The starting design is a helical minibinder of 91 residues, and the model cannot place it on its target with any confidence. That target is DnaA, the initiator of chromosomal replication, from Gammaproteobacteria, and the sequence used may represent a single domain. All structures and binding outcomes here come from computation, not measurement.

Target sequence: MSLSLWQQCLARLQDELPATEFSMWIRPLQAELSDNTLALYAPNRFVLDWVRDKYLNNINGLLNDFCGADARSCVLRWVLSQPARCRKER

Starting design: NSNAGAAAAARRLFSREDLRSAIRNFMKVMRDPDVSEEDKRQAREVFRRVAKFFDPKELREVFREQIAETDDSEEVKRAVADVIEEVAREQ

Predicted complex (target, then binder):
């Protein structure tokens, strides 16, 4: 219960993926959970397109596993930009 | 030379199809006028890191394959070629 949904996904991906792959593509992602939507923030379009092409199914599978265990239906959303440092206020 | 061992590990991490996808995605970023210069710079850096895992000969071969399948402008093609030649020169 102390880990966020994204932290649980990160732990599983770190265990399943080669360390270099995880560090280059997954760790740079930032996450925000709102309601049942997990928003993944990529630092640029190249990273966003690459991660979505290579890891979408893996990440969706993990969301279904973890959200199903909590009786929730979570949706994945991809966002271009950094959530905390470069974003303007709402 | 230790490059043979590192190249073998890099090929398991990044396949020829991954290189093809990286080139295609980089070209997509470079041709998009709505992408900021900072984002283009970051994409160039990421592409350069991927390119270093491949032999210069393979880089040029895959690049030629990709430009034969697309109608991108010469400006976009040159942007990719510049990174490939930069990496080749540093090896």
């Amino acid at each position: 219960m102390s880990l966020s949904l994204w932290q649980q996904c990160l732990a599983r991906l770190q265990d399943e993926l080669p360390a270099t792959e995880f560090s280059m593509w997954i760790r740079p992602l930032q996450a925000e959970l709102s309601d049942n939507t997990l928003a993944l923030y990529a630092p640029n379009r190249f990273v966003l397109d690459w991660v979505r092409d290579k890891y979408l199914n893996n990440i969706n599978g993990l969301l279904n596993d973890f959200c199903g265990a909590d009786a929730r239906s979570c949706v994945l959303r991809w966002v271009l930009s950094q959530p905390a440092r470069c974003r303007k206020e709402r | 030379n230790s490059n043979a061992g590192a190249a073998a590990a890099a090929r398991r991490l990044f396949s020829r199809e991954d290189l093809r996808s990286a080139i295609r995605n980089f070209m997509k970023v470079m041709r998009d006028p709505d992408v900021s210069e900072e984002d283009k710079r970051q994409a160039r850096e990421v592409f350069r890191r991927v390119a270093k895992f491949f032999d210069p000969k393979e880089l040029r071969e895959v690049f030629r394959e990709q430009i034969a399948e697309t109608d991108d402008s010469e400006e976009v093609k040159r942007a990719v070629a510049d990174v490939i030649e930069e990496v080749a020169r540093e090896q």

Each candidate carries a few swaps in the binder and is compared with the parent sequence, the best design up to that point.

The first candidate combines V46->I and R49->F, both in helix 3, and scores below the parent sequence. The swaps make the helix more hydrophobic, but neither design has a reliable position on the target, so no contact explains the difference.

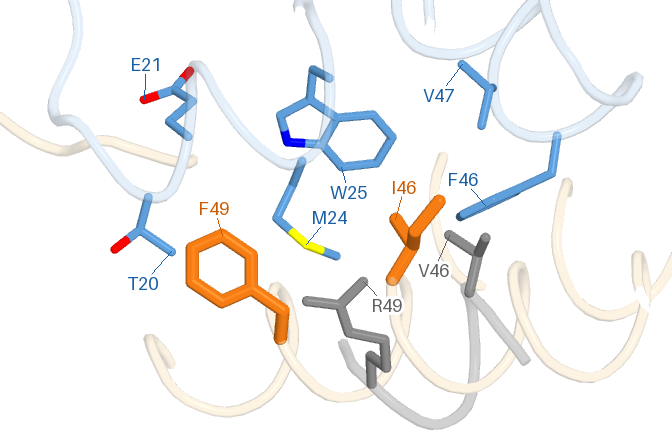
Swaps V46->I and R49->F with target T20, E21, M24, W25, F46 and V47, showing old side chains in gray, new ones in orange and target residues in blue. Each close-up shows one of several predicted models, with close polar atoms joined by dashes; the text follows the consensus of the predictions, so the two can differ.

With A43->S in helix 3 and I84->V in helix 5, the design is far more likely to bind, by the model. A definite pose appears, in which binder S43 lies against target F46 and hydrogen-bonds to its backbone and to target N44. V84 makes no lasting contact. The small hydroxyl, which alanine lacks, plausibly fixes the helix in place, though neither swap is tested alone. Both are carried forward.

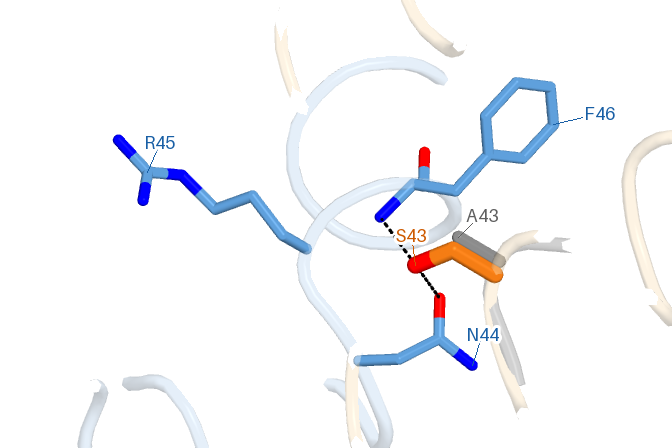
Swap A43->S with target N44, R45 and F46, the old binder overlaid on the new pose.

Pairing P33->D in a loop with F47->Y in helix 3 gives a candidate far inferior by the score. Binder F47 rests against target F46 in the parent sequence, P33 has no regular partner, and the candidate loses its defined pose. Tyrosine's hydroxyl may suit that nonpolar contact poorly, or the loop may need proline's rigidity.

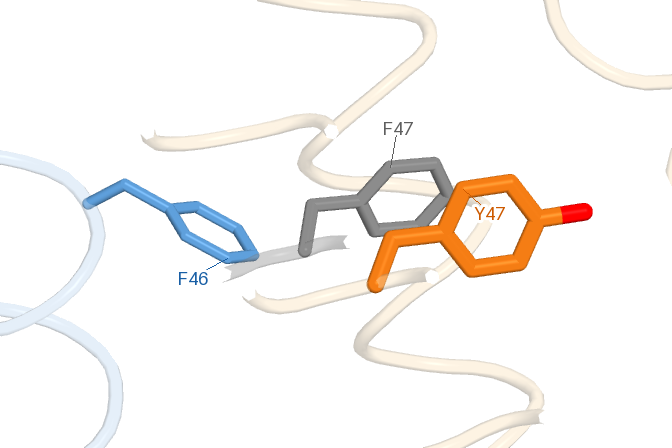
Swap F47->Y beside target F46.

Under E38->H and D39->S, neighbors in helix 3, the modelled interface deteriorates sharply. Binder E38 has no consistent contact, but D39 lies along target N44 and R45 and hydrogen-bonds to the R45 backbone. The placement becomes uncertain, perhaps because serine lacks aspartate's reach and negative charge.

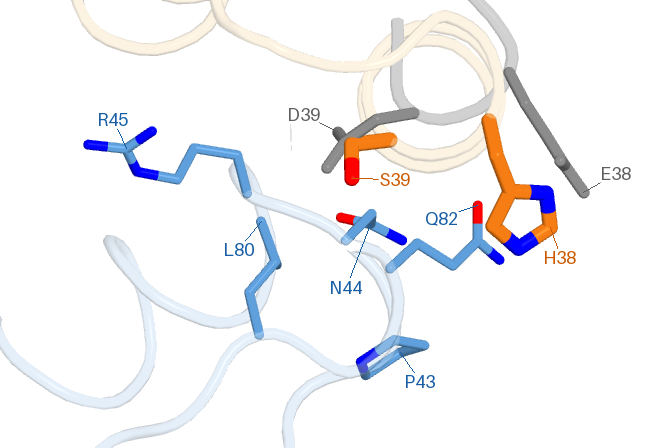
Swaps E38->H and D39->S, overlaid on the earlier pose, with target N44, R45 and L80.

The candidate bearing N25->S in helix 2 and D39->N scores far below the parent sequence. Binder N25 had touched target F46 and hydrogen-bonded to target D53, and now no pose is dependable. Serine may be too short for that role, while asparagine at 39 keeps aspartate's shape but gives up its charge.

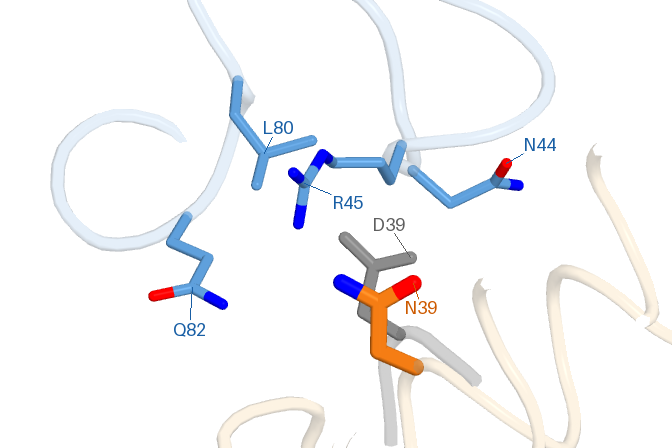
Swap D39->N with target N44, R45 and L80.

With L13->T in a loop, V29->I in helix 2 and Q42->A in helix 3, the modelled interface improves. Binder I29 keeps valine's contact with target R45 and also reaches target F46, which binder N25 now leaves. T13 retains target T20 but gives up P18, and A42 meets target N44 as glutamine did. Isoleucine's extra carbon is an appealing explanation, but the swaps share the credit, and all three enter the parent sequence.

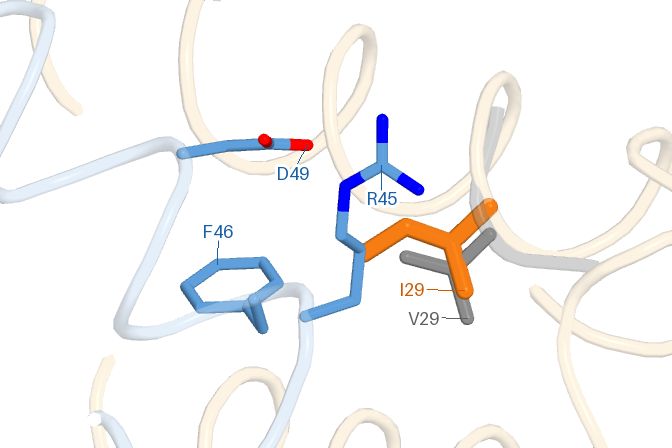
Swap V29->I with target R45, F46 and D49.

Next come F14->I in the loop and R49->I in helix 3, which leave the design much less likely to bind, by the model. Binder F14 spans target M24, W25 and W50, whereas I14 holds none of them, and binder F53 loses target T20. In return I49 sits more firmly on target M24, and T13 reaches target P18. These gains apparently cannot replace a broad ring lying among methionine and tryptophan side chains.

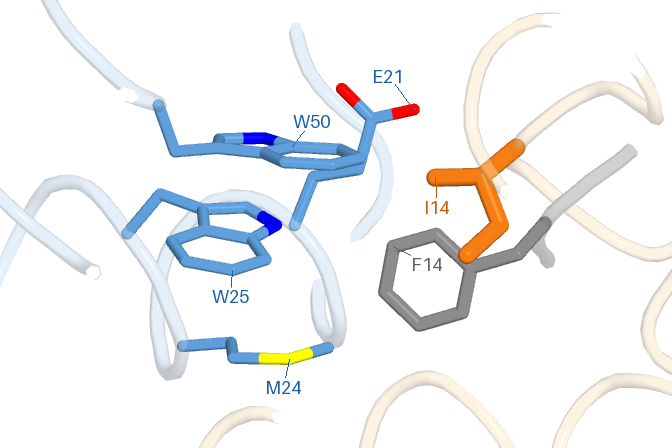
Swap F14->I with target E21, M24, W25 and W50.

A22->V in helix 2, together with D39->N, is far inferior by the score. Binder V22 adds target F46 to alanine's contact with W50, and binder N25 and V50 gain target F46 and M24, respectively. However, binder F14 loses target W50, and N39 keeps the backbone hydrogen bond to target R45 but no longer nestles against that residue. Valine may crowd the aromatic patch, or the lost charge may matter. Added contacts do not guarantee a better prediction.

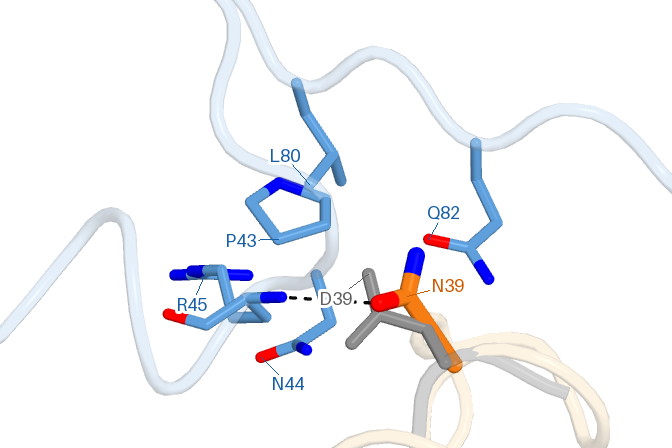
Swap D39->N with target N44, R45 and L80.

When helix 2 takes A22->E and F26->V, the modelled interface deteriorates severely. In the parent sequence, binder A22 faces target W50 and F26 faces target F46, but the candidate finds no convincing placement. A charge against tryptophan and the loss of a ring beside phenylalanine could each be costly.

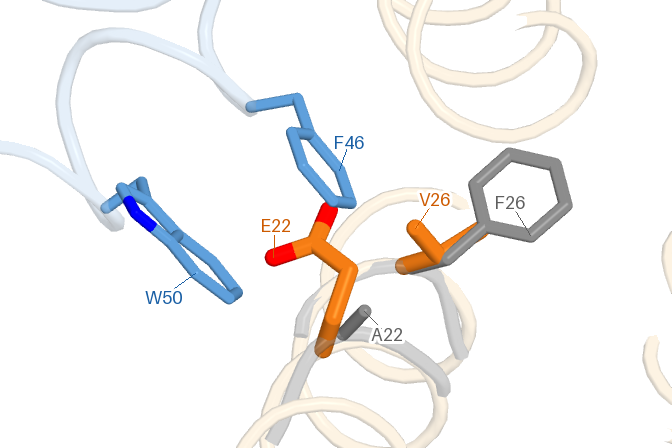
Swaps A22->E and F26->V, overlaid on the earlier pose, with target F46 and W50.

S21->K and A22->V, adjacent in helix 2, score far below the parent sequence. Binder S21 only grazes target W50, which A22 contacts fully, and with larger residues at both sites the pose is unresolved. This repeated setback with valine suggests limited room at 22, although lysine may contribute.

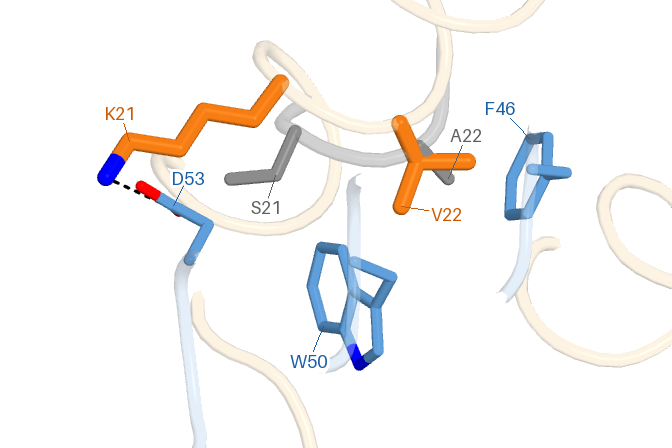
Swaps S21->K and A22->V with target F46, W50 and D53.

A candidate with I29->T and A42->M is much less likely to bind, by the model. Binder I29 had covered target R45 and F46, and A42 had met target N44, but the model now cannot settle on a pose. Threonine offers less nonpolar surface, and methionine may be too bulky for alanine's place.

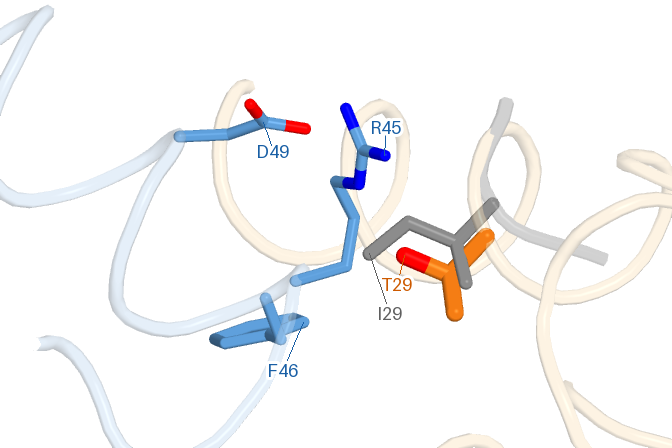
Swap I29->T with target R45, F46 and D49.

F14->P, A22->S and I29->T together prove far inferior by the score. All three binder positions had supplied nonpolar contact, F14 to target M24, W25 and W50, A22 to W50, and I29 to R45 and F46. The pose becomes unreliable, as might be expected when a ring is removed and two apolar sites gain hydroxyls.

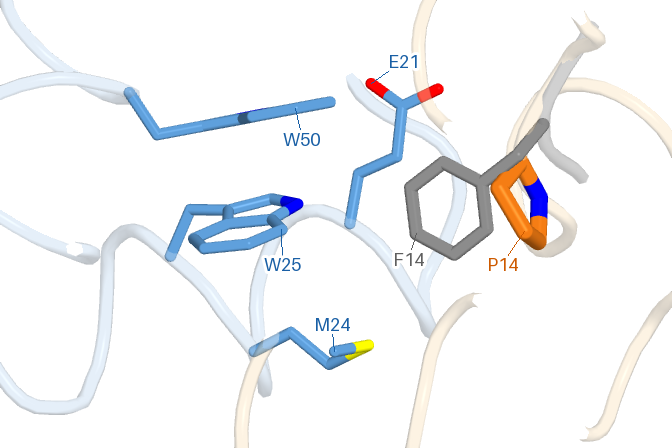
Swap F14->P, overlaid on the earlier pose, with target M24, W25 and W50.

The modelled interface deteriorates greatly with F14->H, N25->D and D39->E, and no clear pose survives. Histidine is smaller and more polar than binder F14. Binder N25 had brushed target F46, D49, W50 and D53, so aspartate there may be repelled by the two acids. Glutamate at 39 preserves the charge but may be too long for the hydrogen bond to the target R45 backbone.

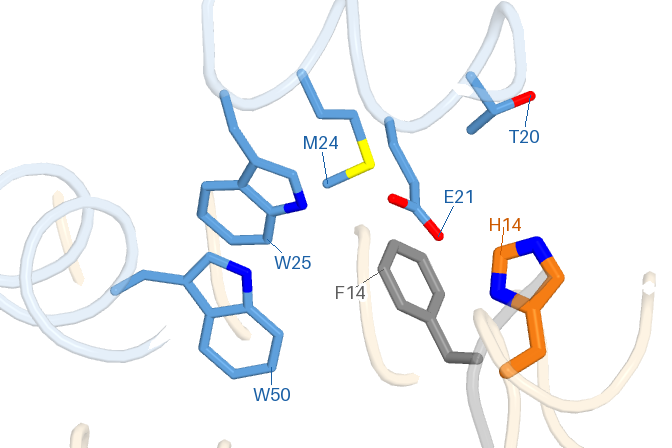
Swap F14->H, overlaid on the earlier pose, with target M24, W25 and W50.

Introducing A6->M in helix 1 and K28->D in helix 2 yields a candidate that scores above the parent sequence. Neither position holds a persistent target contact before or after, although binder N25 settles back against target F46. The effect may be indirect, since the contacts do little to explain it. Both swaps are kept.

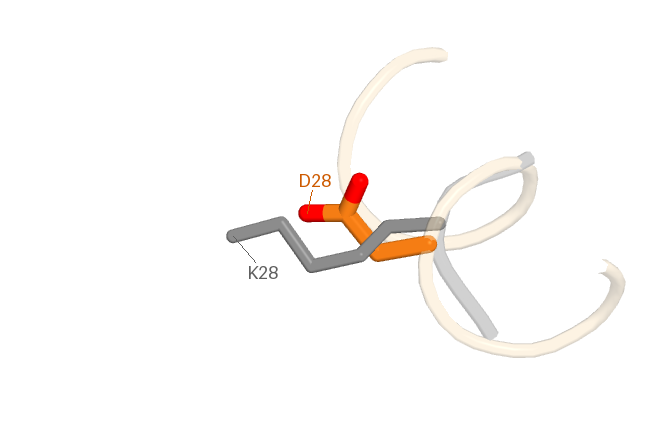
Swap K28->D, with no target residue near enough to be drawn.

E17->Q in helix 2 and F53->V in helix 3 make the design far less likely to bind, by the model. Binder Q17 gains only a glancing touch on target K54. Meanwhile target T20 loses both binder residue 53 and T13, which suggests that the large ring supports this edge of the interface. Removing an acid near K54 may also hurt.

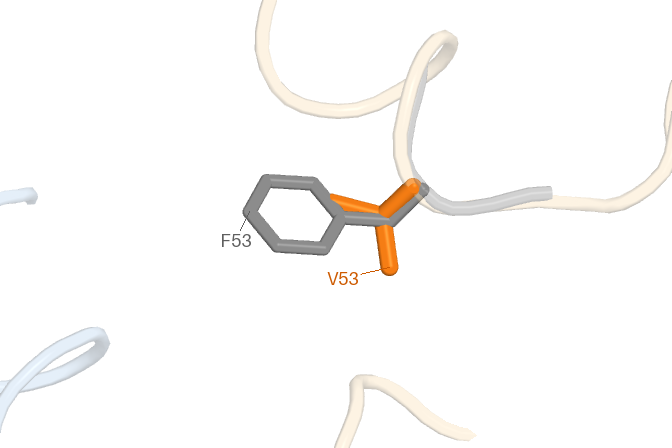
Swap F53->V, the old binder overlaid on the new pose, with no target residue near enough to be drawn.

With S43->N and R49->M in helix 3, the result is far inferior by the score. The parent sequence has binder S43 hydrogen-bonded to the target F46 backbone and R49 leaning on target M24, while the candidate has no trustworthy pose. Asparagine can form hydrogen bonds too, but may not fit where serine does, and the loss of arginine could add to the cost.

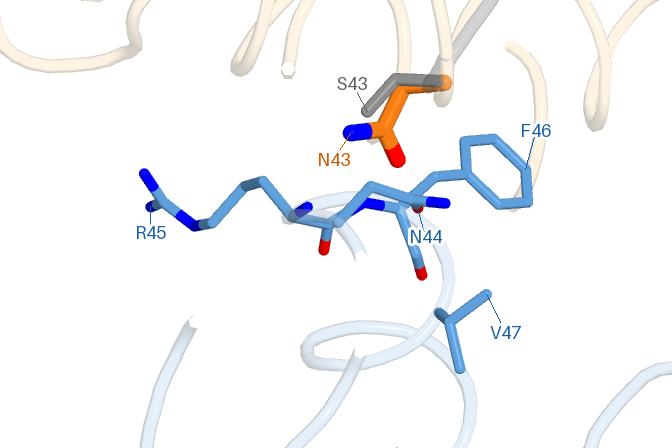
Swap S43->N, overlaid on the earlier pose, with target N44, R45, F46 and V47.

The combination of F14->V and F47->M scores far below the parent sequence. It removes the binder's rings from target M24, W25 and W50 on one side and target F46 on the other, and the placement turns uncertain. Both replacements are hydrophobic, so size and flat shape probably matter as well.

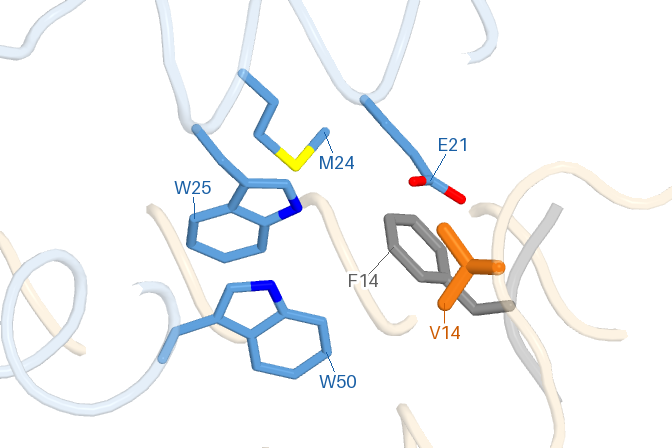
Swap F14->V with target E21, M24, W25 and W50.

For D18->F and N25->K in helix 2, with D39->R, the modelled interface deteriorates drastically. Binder D18 had rested on target W50 and formed a salt bridge with target K54, N25 had touched target F46, and D39 had engaged target N44 and R45. No firm pose remains. Phenylalanine cannot make the salt bridge, and arginine at 39 probably repels target R45.

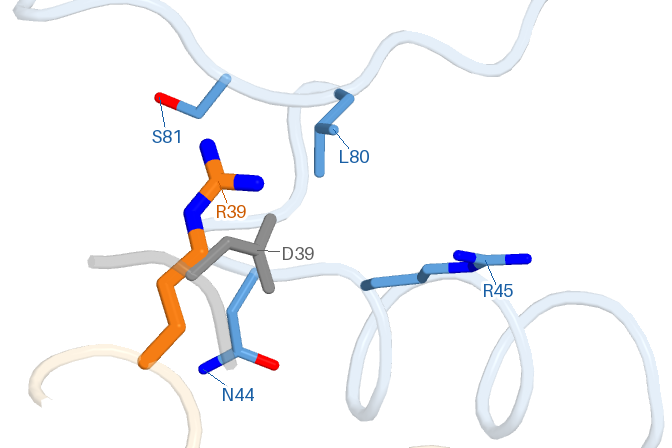
Swap D39->R with target N44, R45 and L80.

The best design overall carries A6->M, L13->T, K28->D, V29->I, Q42->A, A43->S and I84->V. It scores far above the starting design, and its interface is predicted with confidence.

Best design: NSNAGMAAAARRTFSREDLRSAIRNFMDIMRDPDVSEEDKRASREVFRRVAKFFDPKELREVFREQIAETDDSEEVKRAVADVVEEVAREQ

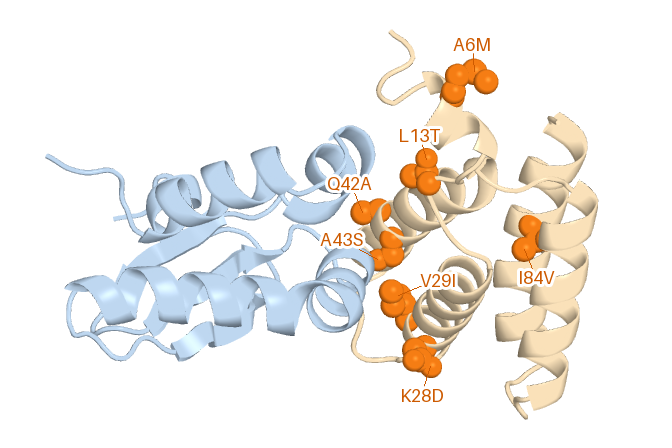
The whole final complex, with the target in pale blue, the binder in pale orange and side chains that differ from the start as orange spheres.

The predictions favor a binder that covers the target's exposed hydrophobic patch, chiefly with helices 2 and 3 and the loop before them. Binder F14 lies across target M24, W25 and W50, while F26, I29, F47 and N25 gather around target F46. Binder V46 meets target W25, F46 and V47, V50 meets M24 and W25, and R49 adds to the cover on M24. Binder F53 and T13 close the edge at target T20. Small residues appear best where the chains approach closely: binder A22 against target W50, A42 against target N44, and S43 bonded to the target F46 backbone.

Around this core, the predictions favor acids facing the target's basic residues. Binder D18 pairs with target K54, which also hydrogen-bonds to binder S21. Binder D32 pairs with target R45, whose backbone bonds to binder D39.

The changes to avoid in the binder are replacing the interface phenylalanines, enlarging residues 22, 42 or 43, making 22 or 29 polar, charging 25, and giving up aspartate at 18 or 39. Because every swap is tested alongside others, these are inferences, best supported at positions 14, 22 and 39, where several different replacements all accompany much poorer predicted binding.